Mutating a nanobody against mycobactin synthase protein K

The target is mycobactin synthase protein K from Mycobacteriaceae: MIGSWHGTDGGYLELYWAAKDLISHYYDADPYDLGLHAAIADLSKVNRGFGPLLLPRIVASVFANEPRCRRIMFDPDHRNTATRRLCEWAGCKFLGEHDTTNRRMALYALEAPTTAA

The starting binder is a nanobody, numbered sequentially along its chain: QVQLVESGGGLVQAGDSLTLSCAASGRTDIIRIIGWFRQHPGKEREFVASIDLFFGTLYYADSVKGRFTISRDDVKNMVYLQMNSLKPEDTAVYYCAAGTRAGTGRTTGEYDYWGQGTQVTVSS

All structures and effects on binding here are computed estimates, and none has been measured.

1. Problem: Asp29Asn removes a negative charge from the binder's CDR1 loop. The template, meaning the best design so far, is the starting nanobody, which has no reliable placement on the target and so no assignable contacts. What is the predicted outcome? Solution: No meaningful shift. The placement stays uncertain, and this charge alone seems to matter little. The mutation is not kept.

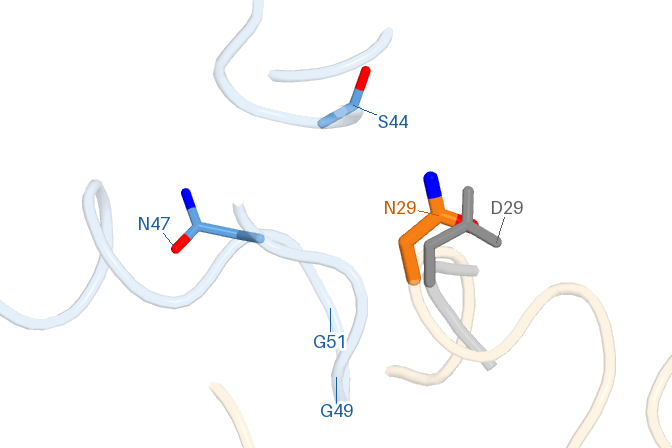
Asp29Asn is shown with the old side chain in gray, the new one in orange, and target Ser44, Asn47, Gly49 and Gly51 in blue. Each close-up shows one of several predicted models, with close polar atoms joined by dashes; the text counts only contacts that most of the models share.

2. Problem: Arg32His replaces a long, positive CDR1 side chain, whose partners are unknown, with a mostly neutral ring. How is binding expected to compare with the template's? Solution: It is likely comparable. No dependable contacts emerge, but a full positive charge appears dispensable at this stage. The template keeps Arg32.

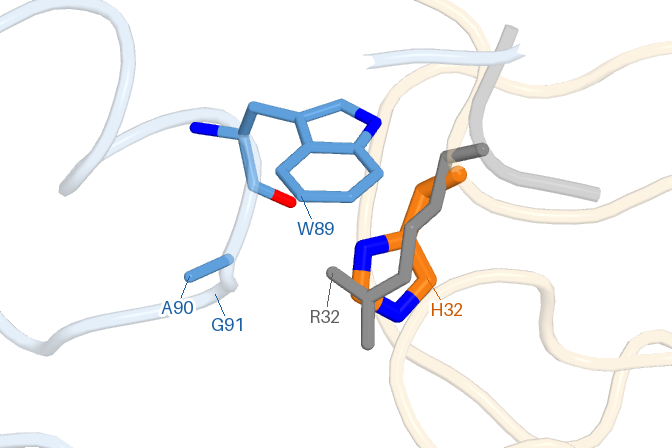
Arg32His is shown with target Trp89, Ala90 and Gly91.

3. Problem: Arg32Lys keeps that charge but trades the flat guanidinium group for an amine. Should this variant bind worse than the template? Solution: Yes, it is predicted to be worse and is dropped. There are no reliable contacts to explain this. Since histidine is tolerated, a flat group may count for more than charge.

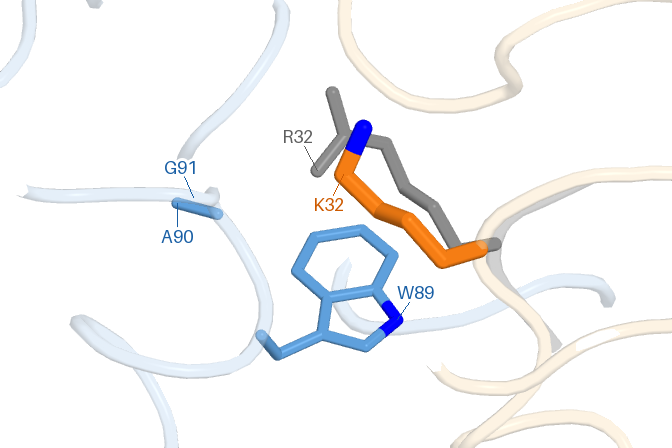
Arg32Lys is shown with target Trp89, Ala90 and Gly91.

4. Problem: Phe54Ile swaps an aromatic ring in CDR2, with no established partners, for a branched aliphatic side chain. How does this alter the interaction? Solution: The predicted interaction is diminished, so Phe54 stays. The binder's position remains unresolved, but hydrophobicity alone seems insufficient here.

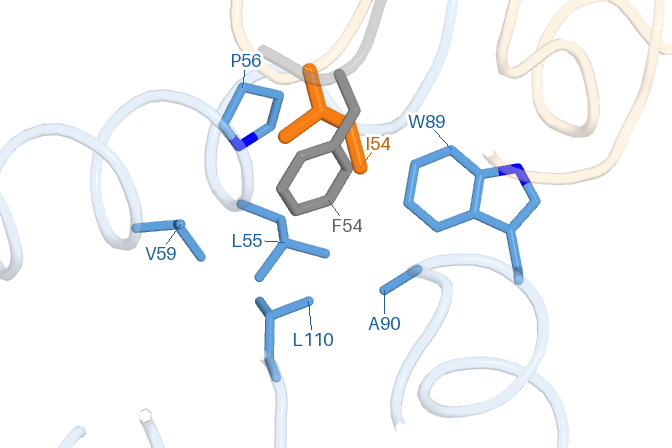
Phe54Ile appears with target Leu55, Pro56, Val59, Trp89, Ala90 and Leu110.

5. Problem: Ile34Thr makes a CDR1 residue smaller and more polar, while Thr57Ser removes a methyl group in CDR2. Neither original residue has known contacts. Should we expect the binder to improve? Solution: No, expect a decline. Lost nonpolar surface could be responsible, but the placement is still doubtful and the two effects cannot be separated. Both mutations are discarded.

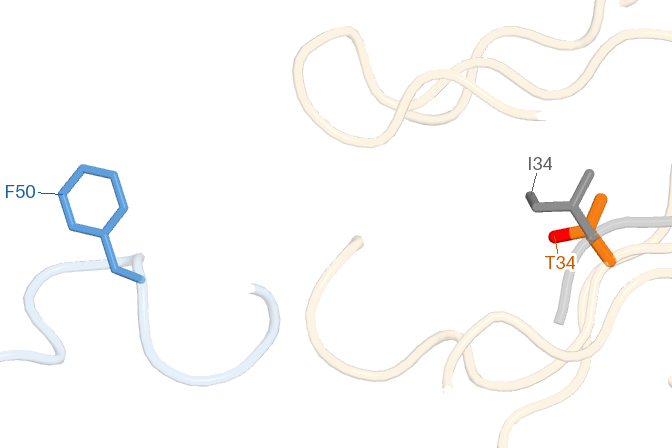
Ile34Thr appears with target Phe50.

6. Problem: Phe54Asp puts a short, negative side chain in place of the CDR2 ring. Does this variant bind more tightly than the template? Solution: No, predicted binding is weaker, and the template stands. No trustworthy interface forms. Together with the isoleucine result, this suggests that the position needs nonpolar character in a suitable shape.

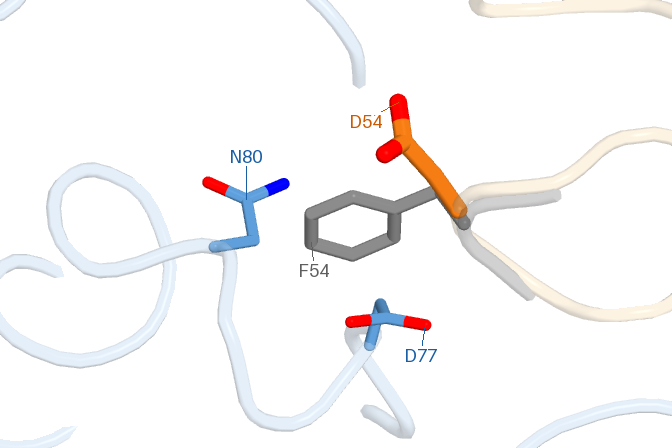
Phe54Asp is drawn with target Asp77 and Asn80, with the old binder laid onto the new pose.

7. Problem: Ile31Asp turns a hydrophobic CDR1 residue, whose contacts are undetermined, into an acidic one. What is the computed binding outcome? Solution: A reduction, so Ile31 remains. A carboxylate is costly to bury, which might matter here, though the modelled complex is too uncertain to confirm it.

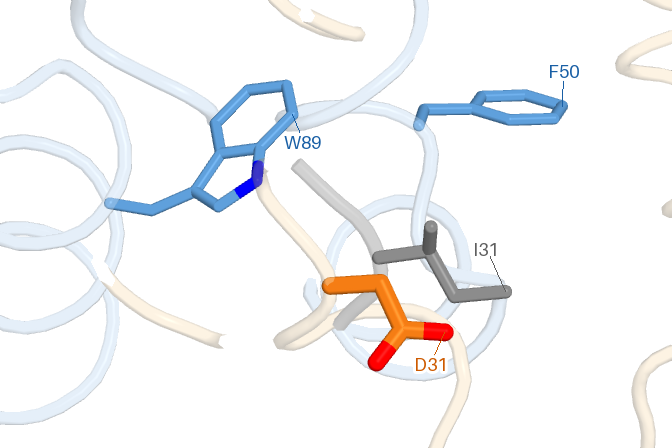
Ile31Asp is drawn with target Phe50 and Trp89.

8. Problem: Ile34Tyr introduces a large phenol side chain in CDR1, where the isoleucine has no assigned partner. What is expected relative to the template? Solution: Binding is likely comparable. The binder still lacks a settled position, but the added bulk seems tolerated. The template keeps Ile34.

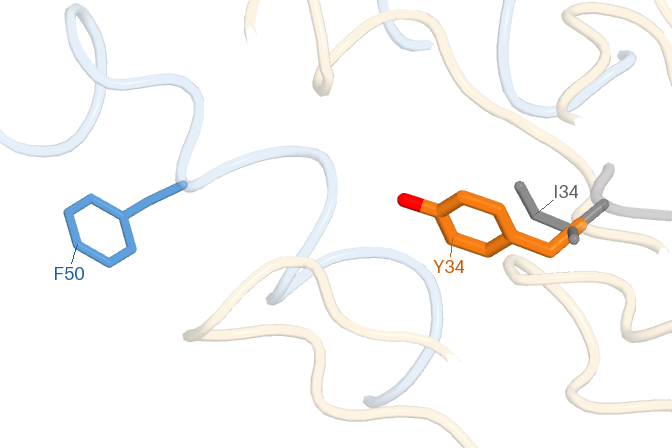
Ile34Tyr is drawn with target Phe50.

9. Problem: Thr104Asp and Arg106Tyr add a negative charge and remove a positive one in CDR3, at positions without known contacts. Should the pair weaken binding? Solution: No, the prediction is about the same as for the template, and neither is kept. With the placement still unclear, these positions may matter little, or their effects may cancel.

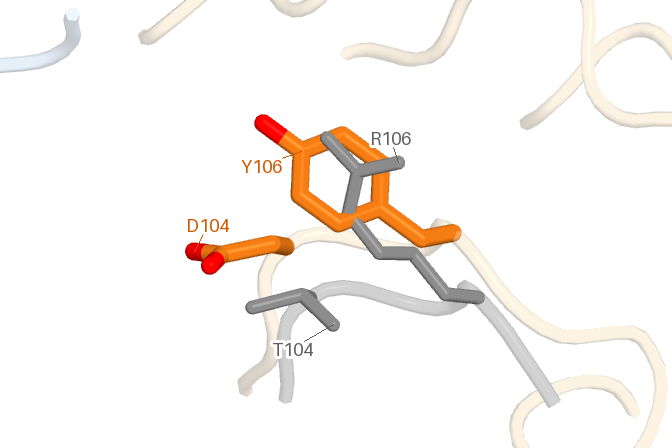
Thr104Asp and Arg106Tyr are shown with no target residue close enough to be drawn.

10. Problem: Leu53Asn and Phe54Tyr make two neighbouring CDR2 residues more polar, and neither has defined partners beforehand. What happens to the interaction? Solution: It is predicted to diminish, and the template is unchanged. No credible contacts appear. This stretch may prefer nonpolar side chains, although neither mutation can be blamed alone.

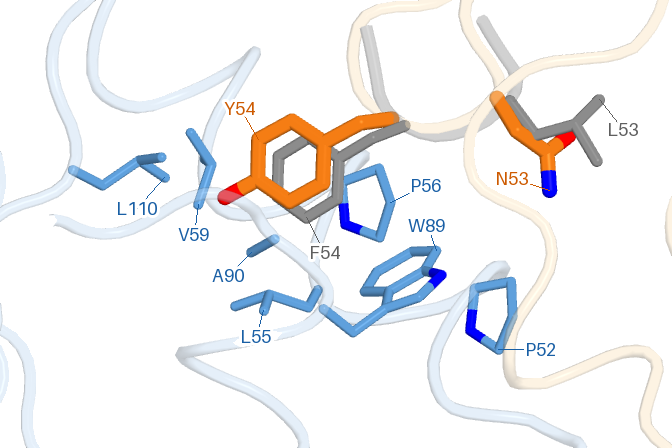
Leu53Asn and Phe54Tyr appear with target Pro52, Leu55, Pro56, Val59, Trp89, Ala90 and Leu110.

11. Problem: Phe55Trp enlarges a CDR2 ring whose contacts are unresolved. If we introduce it, should the binder improve? Solution: Yes, improvement is expected. The binder now takes a well-defined position, with its Trp55 resting against target Val59 and Phe63 in a helix, Leu110 in a strand and Pro113 in a loop. The broad indole probably spans this hydrophobic patch better than a phenyl ring can. This variant becomes the template.

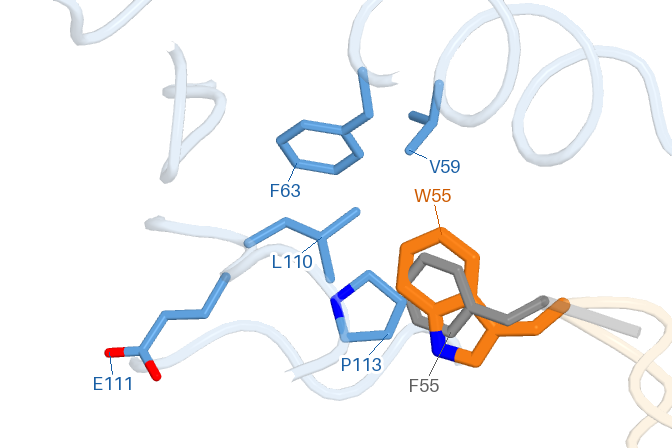
Phe55Trp is shown with target Val59, Phe63, Leu110, Glu111 and Pro113.

12. Problem: Ile34Met changes a CDR1 residue lying against target Phe50, while Trp55Phe shrinks the CDR2 ring that touches target Val59, Phe63, Leu110 and Pro113. Does this variant bind more tightly than the template? Solution: No, modelled binding is weaker. Binder Met34 still meets target Phe50, but binder Phe55 retains only target Pro113. The smaller ring is the likelier cause, since trial 11 isolates the opposite change, though Met34 may contribute. Neither mutation is kept.

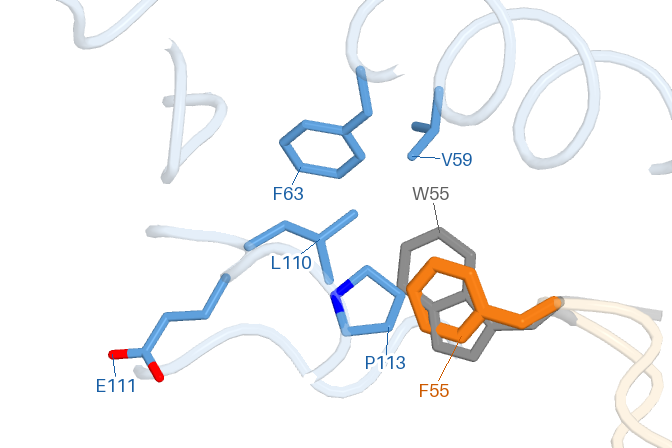
Trp55Phe is shown with target Val59, Phe63, Leu110, Glu111 and Pro113.

13. Problem: Arg32Gln puts a shorter, neutral amide in CDR1. In the template, the arginine lies against target Trp89 and hydrogen bonds to its backbone. What is the predicted outcome? Solution: A large reduction, and the binder loses its defined placement. Glutamine probably cannot supply both the packing and the hydrogen bond. Charge alone is an unlikely explanation, because in the starting design lysine fares worse while histidine is tolerated. Arg32 stays.

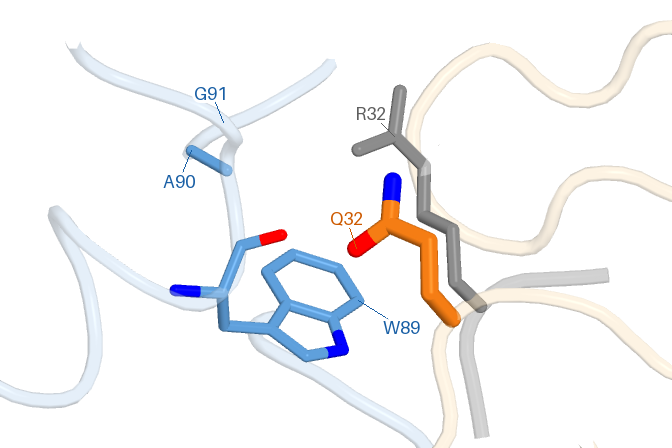
Arg32Gln appears with target Trp89, Ala90 and Gly91.

14. Problem: Asp29Arg reverses the charge of a CDR1 residue that grazes target Gly49 and Trp89. Leu53Phe enlarges a CDR2 residue that rests on target Phe50. How is binding expected to compare with the template's? Solution: It is likely improved, and both mutations enter the template. Binder Arg29 only brushes target Pro52 and Trp89, and binder Phe53 makes slight contact with target Pro56 and Trp89. Target Phe50 also loses its packing with binder Ala24, Ile34 and Asn77. The binder may have shifted, but these contacts do not explain the gain, and neither mutation can take sole credit.

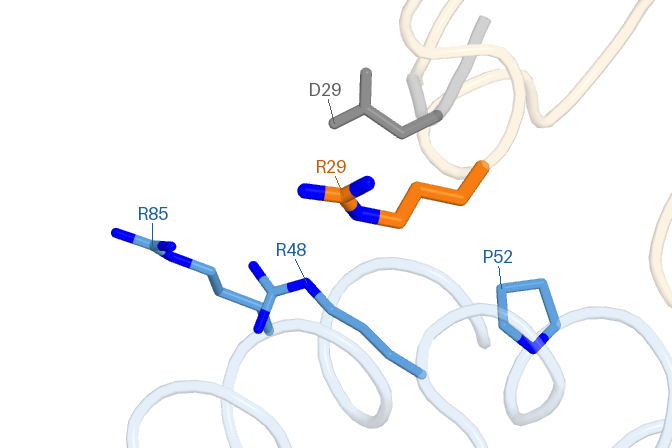
Asp29Arg appears with target Arg48, Pro52 and Arg85.

15. Problem: Phe54Met places a flexible thioether side chain in CDR2, where the ring touches target Leu55, Pro56, Val59, Trp89, Ala90 and Leu110. Should this variant bind worse than the template? Solution: No, it is predicted to bind better, and it becomes the template. Binder Met54 keeps target Pro56, Val59, Trp89 and Ala90, while binder Phe53 now settles against target Trp89. Methionine is nonpolar and unbranched, so it may fit among these helical residues and accommodate its neighbour better than rigid phenylalanine. That would also fit the earlier declines with branched isoleucine and charged aspartate.

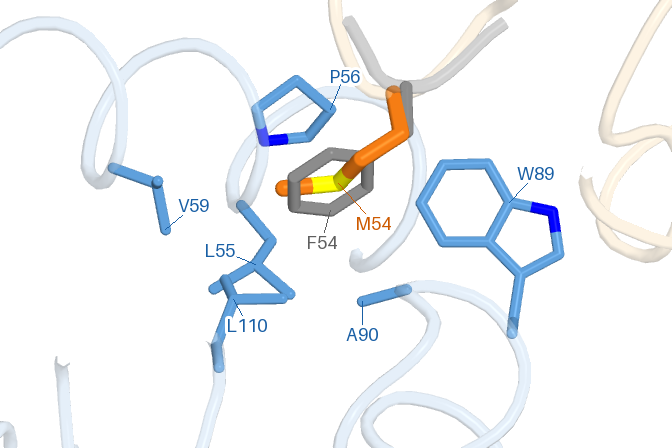
Phe54Met is drawn with target Leu55, Pro56, Val59, Trp89, Ala90 and Leu110.

The best design overall carries Asp29Arg, Leu53Phe, Phe54Met and Phe55Trp. It has a confidently modelled interface and is predicted to bind far better than the starting nanobody.

Its sequence is: QVQLVESGGGLVQAGDSLTLSCAASGRTRIIRIIGWFRQHPGKEREFVASIDFMWGTLYYADSVKGRFTISRDDVKNMVYLQMNSLKPEDTAVYYCAAGTRAGTGRTTGEYDYWGQGTQVTVSS

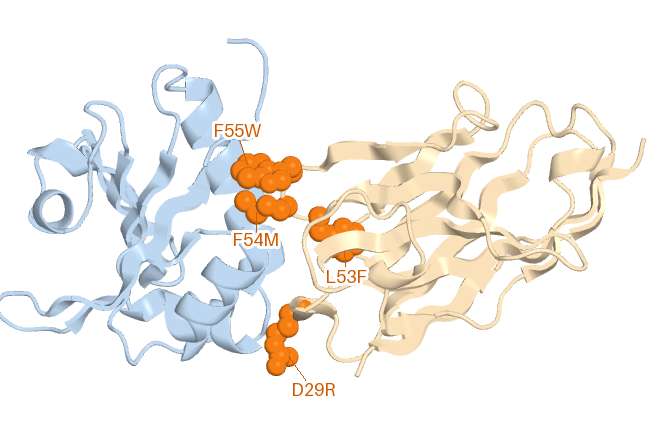
The final complex is shown with the target in pale blue, the binder in pale orange, and side chains that differ from the start as orange spheres.

What does this target want from a binder? The predictions favor a hydrophobic CDR2 set against a largely helical surface. Binder position 55 does best with tryptophan, broad enough to cover target Val59, Phe63, Leu110 and Pro113. Position 54 favors flexible, nonpolar methionine against target Pro56, Val59, Trp89 and Ala90.

Target Trp89 is also a hub for other contacts. Binder Arg32 lies against it and hydrogen bonds to its backbone, binder Ile31 forms a hydrogen bond to it through its own backbone, and binder Phe53 adds packing. Binder Arg29 rests on target Gly49, though Arg29 and Phe53 are supported only as a pair. In the binder's framework, Asp74 touches target Leu53 and forms a salt bridge with target Arg57, which suggests that an acidic residue suits this spot, although no trial tests it.

The predictions disfavor lysine or glutamine at binder position 32, aspartate at 31, isoleucine or aspartate at 54, and a return to phenylalanine at 55. They also disfavor two pairs, Leu53Asn with Phe54Tyr and Ile34Thr with Thr57Ser. Most of these warnings come from designs with no reliable placement, so their structural basis is less certain than that for keeping Arg32 and Trp55.